# Nanobody design against the iron-sulfur cluster assembly protein CyaY

Target, CyaY from Gammaproteobacteria: MNEAEFLAEAEATLLALEDAIDECEGALDFESSSGILTIDCEDTDTQVIVSRQLAMQQIWVAAKSGGFHCQWDDGQWRCTTTGESLHELLNRVLTEQSDGPITL

Starting nanobody: EVQLVESGGGLVQAGGSLRLSCAASGSDVSEDFVGWYRQAPGKQRVVVASIENDGEIAYSNSVKGRFTISRDNAKNTVYLQMNSLKPEDTAVYYCWLFSSRARSYWGQGTQVTVSS

This is the structural model for those sequences.
Amino acid sequence: MNEAEFLAEAEATLLALEDAIDECEGALDFESSSGILTIDCEDTDTQVIVSRQLAMQQIWVAAKSGGFHCQWDDGQWRCTTTGESLHELLNRVLTEQSDGPITL
Amino acid sequence: EVQLVESGGGLVQAGGSLRLSCAASGSDVSEDFVGWYRQAPGKQRVVVASIENDGEIAYSNSVKGRFTISRDNAKNTVYLQMNSLKPEDTAVYYCWLFSSRARSYWGQGTQVTVSS
Repeated sequence: MNEAEFLAEAEATLLALEDAIDECEGALDFESSSGILTIDCEDTDTQVIVSRQLAMQQIWVAAKSGGFHCQWDDGQWRCTTTGESLHELLNRVLTEQSDGPITL
Repeated sequence: EVQLVESGGGLVQAGGSLRLSCAASGSDVSEDFVGWYRQAPGKQRVVVASIENDGEIAYSNSVKGRFTISRDNAKNTVYLQMNSLKPEDTAVYYCWLFSSRARSYWGQGTQVTVSS
């Protein structure tokens, strides 16, 4: 995947996450600035950070449980250490940082 | 309250060096994600270098081999050593921290200007 393809896929992904978070109003809120998506977990007053990492062509996720790197793999973002899709990863870490299950 | 104070920016000729410092209070940098971002005029803020909470270090391709991120846990300070500076490195450099309490913080930024 070249730089332009990465940026386009990553941007589309971040925008889709923002839309999904809007459907979780009350449990989640977000701010997006300069390619960094900050997800606020209202129940615990904690955050999950989703950021584009152009140099490694990855989406990086920082959560209370640790840092995770997602790579484009056959049509989806997949965590290099756990094998989860980006959505599976986010649902897991956001649920861990909330009083109830989160499905984006 | 977590606070981050950057210092060490300035004006330097191409080929020169600068060392940026980020003094942290209210959090322990040894347990945190820490990083340096930069924002050039008219561009988005982008990562330059990072240290994850497990110690993994990453650099952007544009600075690999020239910049070194480090931390001094005794001083609770994060550094960015910038060598072989180029005019395209001109930007405001920001320290960033994601604490063990899962909260993010930014410094106010320090200007680096590299003249040809």

The site lies mainly on CyaY's β-strands. The starting binder's CDR3 runs along target Asp45 to Ile49, while binder Phe33, Glu52 and Trp96 gather around target Trp60. Numbering is sequential along each chain, without an antibody scheme.

All structures and binding effects here are computed, not measured, and may be mistaken.

## 1. W96Y+R101L

In this binder, W96Y+R101L is predicted to reduce binding. Trp96 in CDR3 rests against target Ile49 and Trp60, whereas the smaller tyrosine only grazes Ile49. Binder position 101 stays peripheral, so lost nonpolar surface at 96 is the likelier cause. The starting design remains the running best.

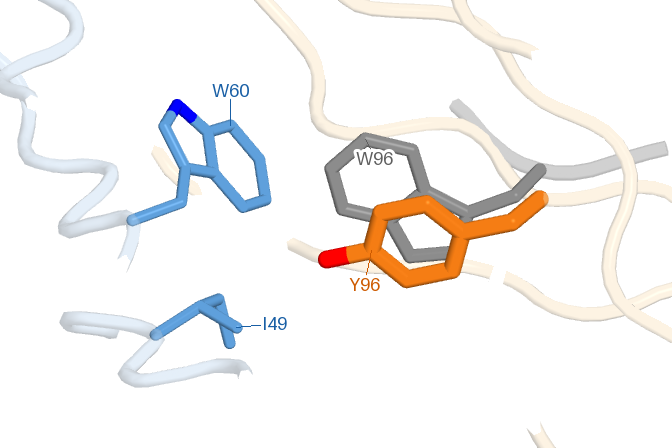
W96Y beside target Ile49 and Trp60, with the old side chain gray, the new one orange and target residues blue. Throughout, dashed lines are the polar contacts of just the one model drawn; the text follows the consensus of the predictions, so the two can differ.

## 2. E52W+Y59I

As far as predicted binding goes, E52W+Y59I is beneficial. Glu52 in CDR2 hydrogen-bonds to target Trp60 and His69. Tryptophan trades those bonds for packing that extends to Val61, Ala62 and Gly67, suggesting that this patch suits a broad ring. Binder position 59 only brushes target Ala55 either way. This variant becomes the running best.

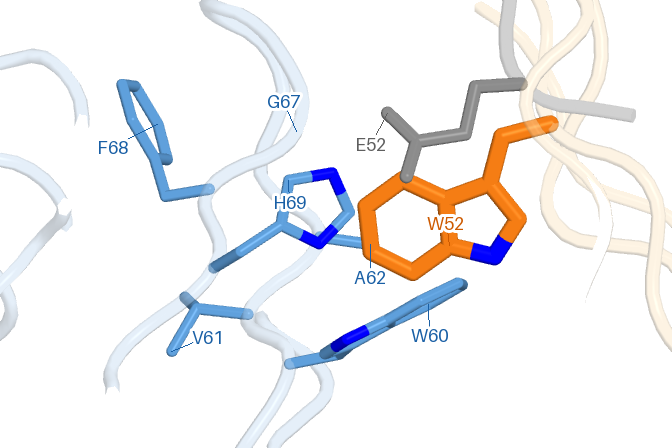
E52W among target Trp60, Val61, Ala62, Gly67 and His69.

## 3. S50L+S104N

S50L+S104N is expected to weaken binding greatly. Binder Leu50 gains contact with target Trp60, and Asn104 keeps serine's hydrogen bonds to target Gln47 while reaching Ile49. Binder Glu56 leaves target His69, but the contacts hardly explain so large a drop. Neither substitution is kept.

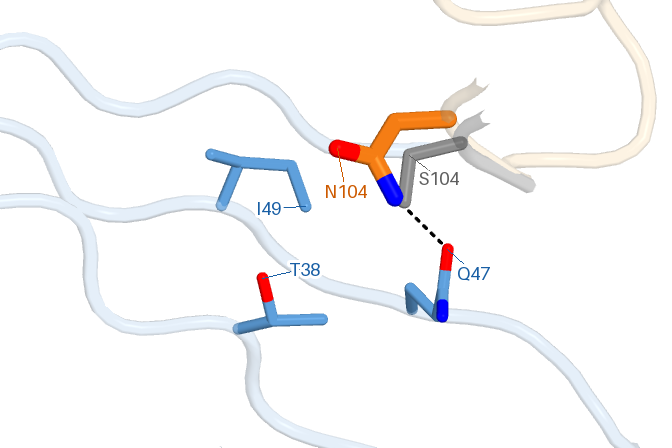
S104N near target Thr38, Gln47 and Ile49.

## 4. F33Y+F98H

Carrying F33Y+F98H, the binder is predicted to attach far less firmly, and the model cannot place it reliably. Phe33 in CDR1 had covered target Ala62 and Gly67, and Phe98 in CDR3 had covered Gln47, Ile49, Ala62 and Ala63. Both rings become more polar, and either could be responsible. The pair is dropped.

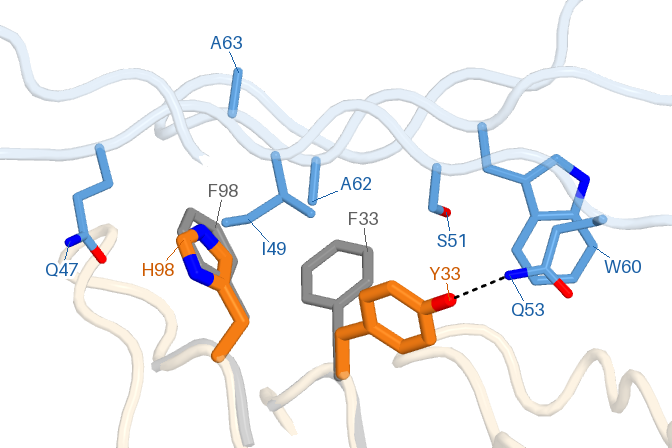
F98H and F33Y with target Gln47, Ile49, Trp60 and Ala62.

## 5. F33L+W52L

For F33L+W52L, the model expects binding to fall sharply. Binder Leu33 keeps target Ala62 but loses Gly67, and Leu52 only skims the patch that tryptophan covered. The binder shifts, and its Asn61 loses a hydrogen bond to target Glu3. Leucines probably cannot replace the flat ring faces, so the running best stands.

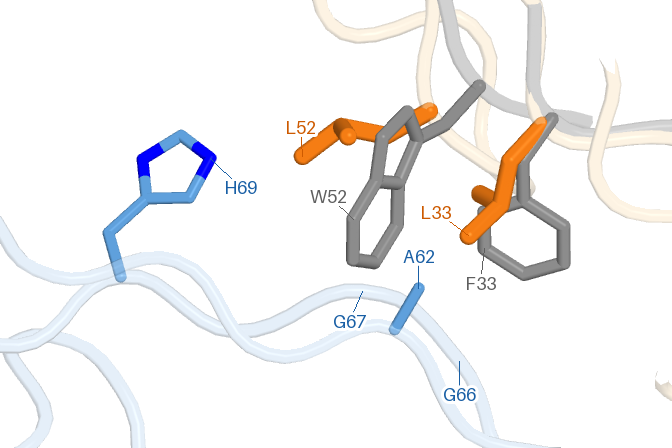
W52L and F33L near target Ala62, Gly67 and His69, with the old binder laid onto the new pose.

## 6. A102V+S104G

Predicted binding with A102V+S104G worsens greatly, and no dependable pose emerges. Binder Ala102 and Ser104 had hydrogen-bonded to target Gln47, with Ala102 tucked against Thr46 and Lys64. Branched valine may crowd that pairing, while glycine removes a hydroxyl and may loosen the loop. Both are discarded.

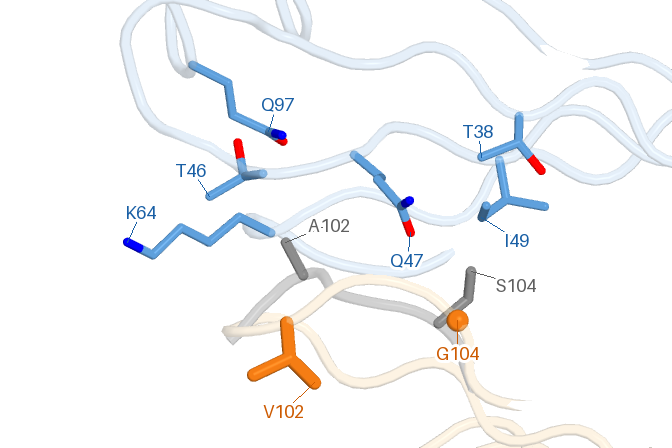
A102V and S104G near target Thr46, Gln47 and Lys64, with the variant laid onto the earlier design's pose.

## 7. F33Y+W52F

In this binder, F33Y+W52F boosts predicted binding. Binder Tyr33 lies against target Trp60 and hydrogen-bonds to Ser51 and Gln53, which phenylalanine's ring cannot do. Binder Phe52 retains target Trp60, Gly67 and His69 and adds Phe68. This becomes the running best. It also casts suspicion on F98H in variant 4, although binder position 52 differed there.

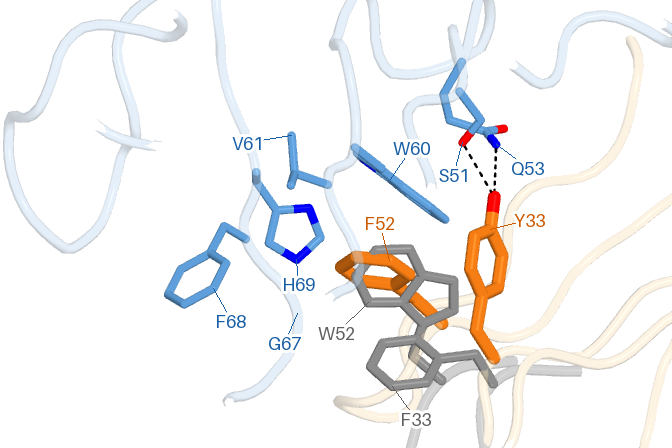
W52F and F33Y with target Ser51, Gln53, Trp60, Phe68 and His69.

## 8. E31I+S99T

For predicted binding, E31I+S99T is beneficial. Neither position, in CDR1 and CDR3 respectively, touches the target steadily before or after. Elsewhere, binder Ser50 gains a hydrogen bond to target Gln53, and binder Ala58 replaces Glu56 against target Met56. The effect may be indirect, through loop shape. Both substitutions join the running best.

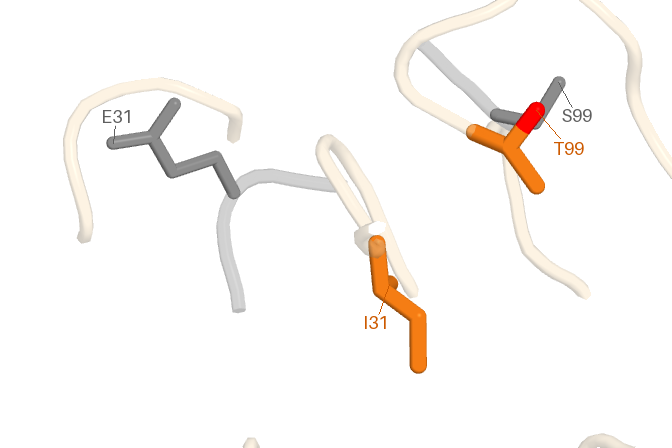
E31I and S99T, with the old binder laid onto the new pose and no target residue close enough to draw.

## 9. S50T+F52Y

What S50T+F52Y does to modelled binding is weaken it severely. Binder Thr50 loses serine's hydrogen bond to target Gln53. Binder Tyr52 bonds to that glutamine instead and leaves target Val61, Gly67 and Phe68, while binder Tyr33 loses target Ser51 and Gln53. The new hydroxyl seems to compete with an existing network. Neither change is retained.

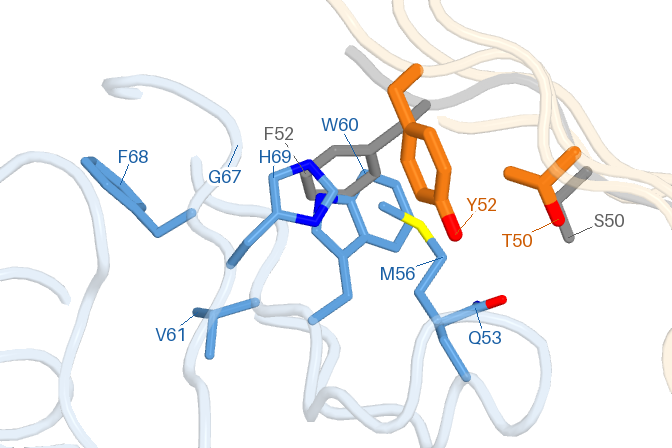
F52Y and S50T with target Gln53, Met56, Trp60 and His69.

## 10. Y33K+I59L

With Y33K+I59L, the binder is expected to hold the target much less firmly. Binder Lys33 still reaches target Trp60 but loses Ala62 and the hydrogen bonds to Ser51 and Gln53. Position 59 of the binder stays marginal, which points to the missing tyrosine. The running best is unchanged.

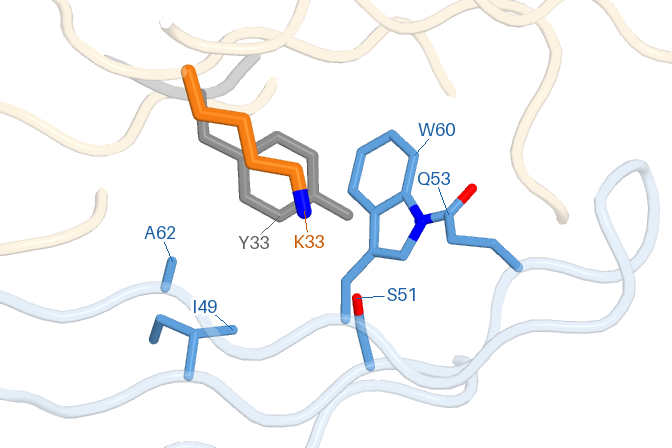
Y33K beside target Ser51, Gln53, Trp60 and Ala62.

## 11. F98N+A102G

For F98N+A102G, the model expects a steep fall in binding and finds no trustworthy pose. Asparagine removes the binder's ring over target Ile49, Ala62 and Ala63, and glycine removes its methyl beside Thr46 and Lys64. Together they plausibly unseat CDR3, and both are set aside.

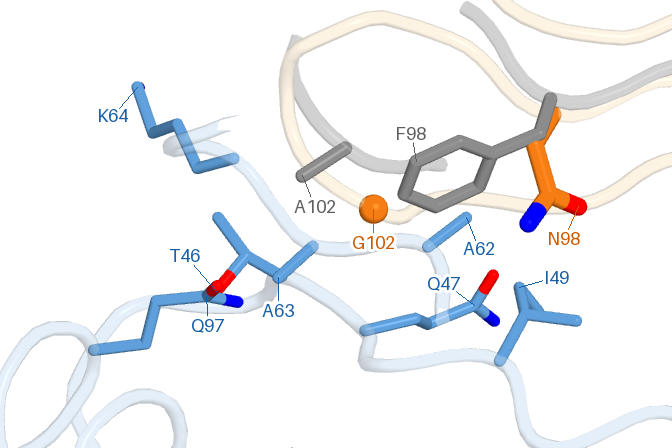
F98N and A102G near target Thr46, Ile49, Ala62 and Lys64, with the variant laid onto the earlier design's pose.

## 12. A58P+A102E

Modelled binding with A58P+A102E worsens sharply. Binder Pro58 keeps target Met56 but loses Trp60. Binder Glu102 preserves alanine's contacts, yet forms no salt bridge with target Lys64. Binder Phe52, Asn61 and Phe98 also shed contacts, perhaps because proline distorts CDR2 or the new charge sits poorly. The variant is dropped.

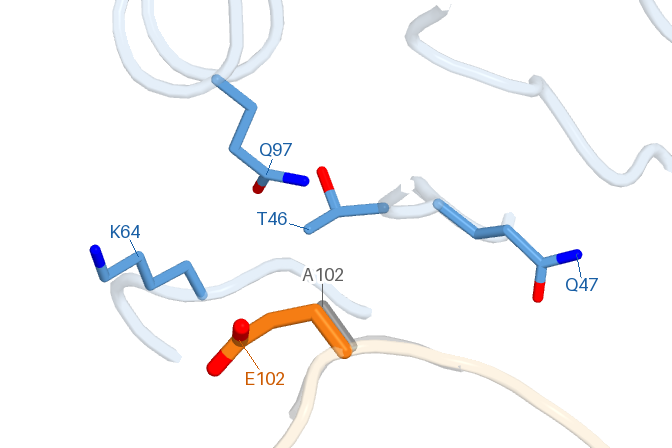
A102E beside target Thr46, Gln47 and Lys64.

## 13. A58D+R103H

In this binder, A58D+R103H is predicted to reduce binding greatly. Binder Asp58 brings a charge beside nonpolar target Met56 and loses Trp60. Binder His103 still bonds to the backbone of target Asp45 but lacks arginine's salt bridge. Both changes look costly, and neither carries forward.

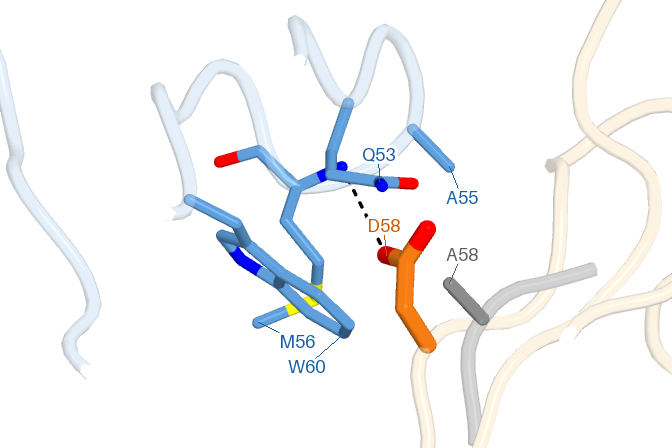
A58D near target Gln53, Met56 and Trp60.

## 14. E56N+I59Y

As far as expected binding goes, E56N+I59Y is detrimental. The shorter binder Asn56 touches target Trp60 and His69 but loses glutamate's hydrogen bond to the histidine, a plausible cause. Binder Tyr59, like isoleucine, only grazes target Ala55. The running best stays.

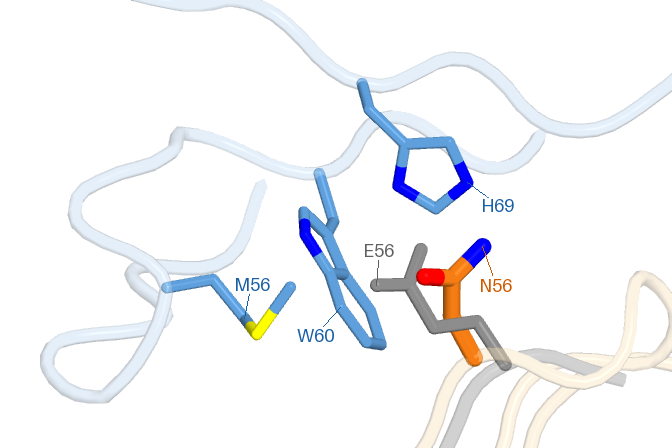
E56N with target Met56, Trp60 and His69.

## 15. N53L+R103H

N53L+R103H is predicted to weaken binding. Binder Leu53 extends asparagine's contact with target Gly67 to Gly66, while binder His103 again lacks the salt bridge to target Asp45. The drop is smaller than in variant 13, suggesting that A58D costs more than N53L. This pair is not kept.

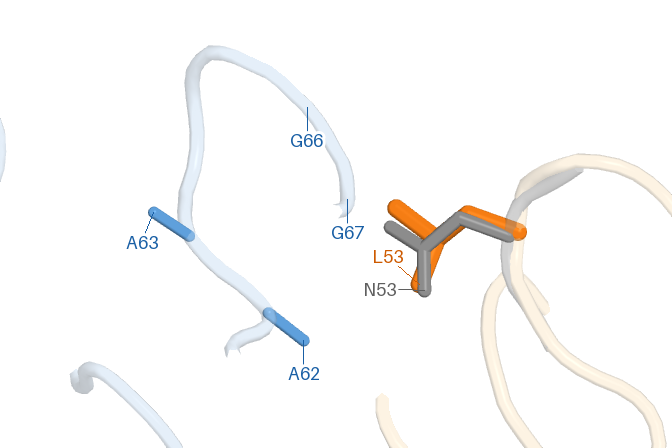
N53L beside target Gly66 and Gly67.

## 16. F98Y+R103N

Carrying F98Y+R103N, the binder is modelled as attaching far less firmly. Binder Tyr98 keeps phenylalanine's packing and adds hydrogen bonds to the target backbone at Gln47 and Lys64. However, binder Asn103 cannot form the salt bridge to target Asp45, and binder Glu56 loses its bond to target His69. The new bonds apparently fail to compensate, and the variant is discarded.

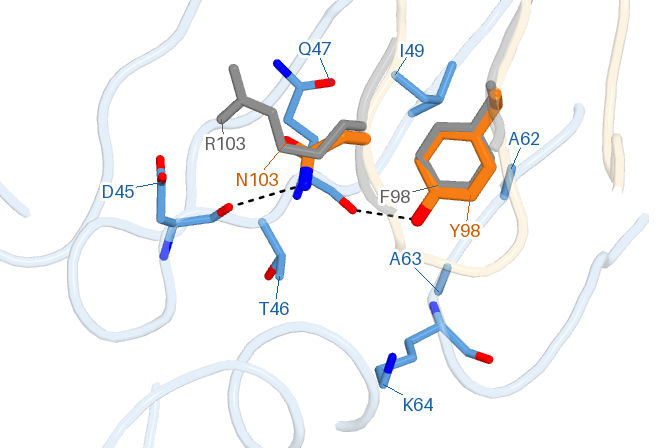
F98Y and R103N with target Asp45, Gln47, Ile49 and Lys64.

## 17. Y33N+N53L

For Y33N+N53L, the model expects binding to fall. Binder Asn33 only brushes target Ala62, losing Ser51, Gln53 and Trp60, probably because it is too short. Binder Leu53 meets target Gly66 instead of Gly67. The running best stands.

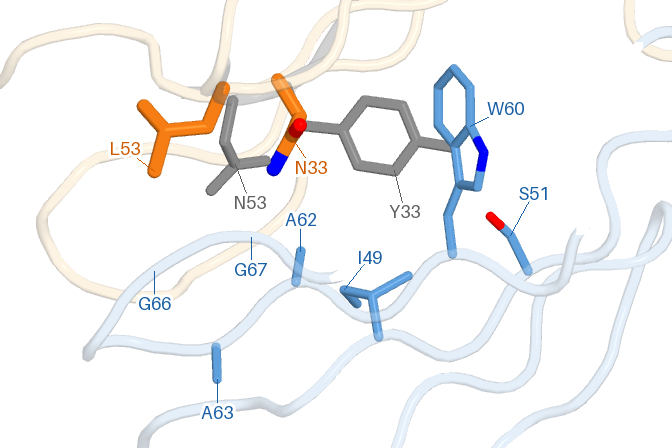
Y33N and N53L near target Ser51, Trp60, Ala62 and Gly66.

## The best design and what CyaY wants

Variant 8 is best overall, carrying E31I+F33Y+E52F+Y59I+S99T. It is predicted to bind far better than the start, with a confidently modelled interface.

Final sequence: EVQLVESGGGLVQAGGSLRLSCAASGSDVSIDYVGWYRQAPGKQRVVVASIFNDGEIAISNSVKGRFTISRDNAKNTVYLQMNSLKPEDTAVYYCWLFTSRARSYWGQGTQVTVSS

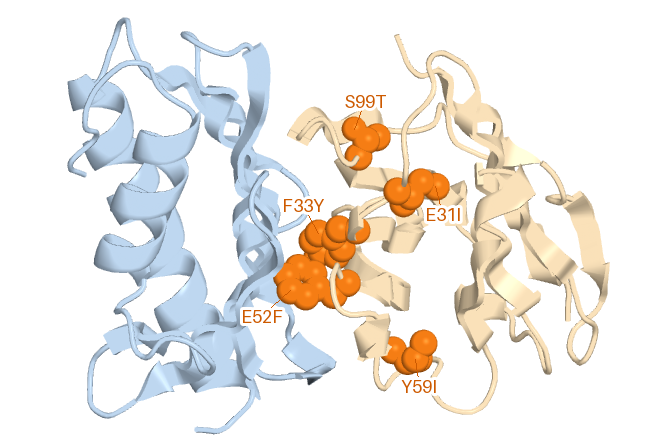
The final complex, with the target pale blue, the binder pale orange and side chains that differ from the start as orange spheres.

Because substitutions came in pairs, preferences at single positions are inferences. Around target Trp60, the predictions favor aromatic rings: binder Tyr33, whose hydroxyl reaches target Ser51 and Gln53, and binder Phe52, extending toward target His69. Nearby, they favor small binder residues, Ser50 for target Gln53 and Ala58 for target Met56, along with binder Glu56 for target His69.

In CDR3, they favor Trp96 and Phe98 over target Ile49, Ala102 and Ser104 paired with target Gln47, and a positive Arg103 opposite target Asp45.

The predictions argue against shrinking the binder's rings, adding polarity at its positions 52 and 98, placing proline or a negative charge at 58, and giving up the salt bridge at 103. Extra contacts alone are a poor guide, since several variants gain them and still bind less well in the model.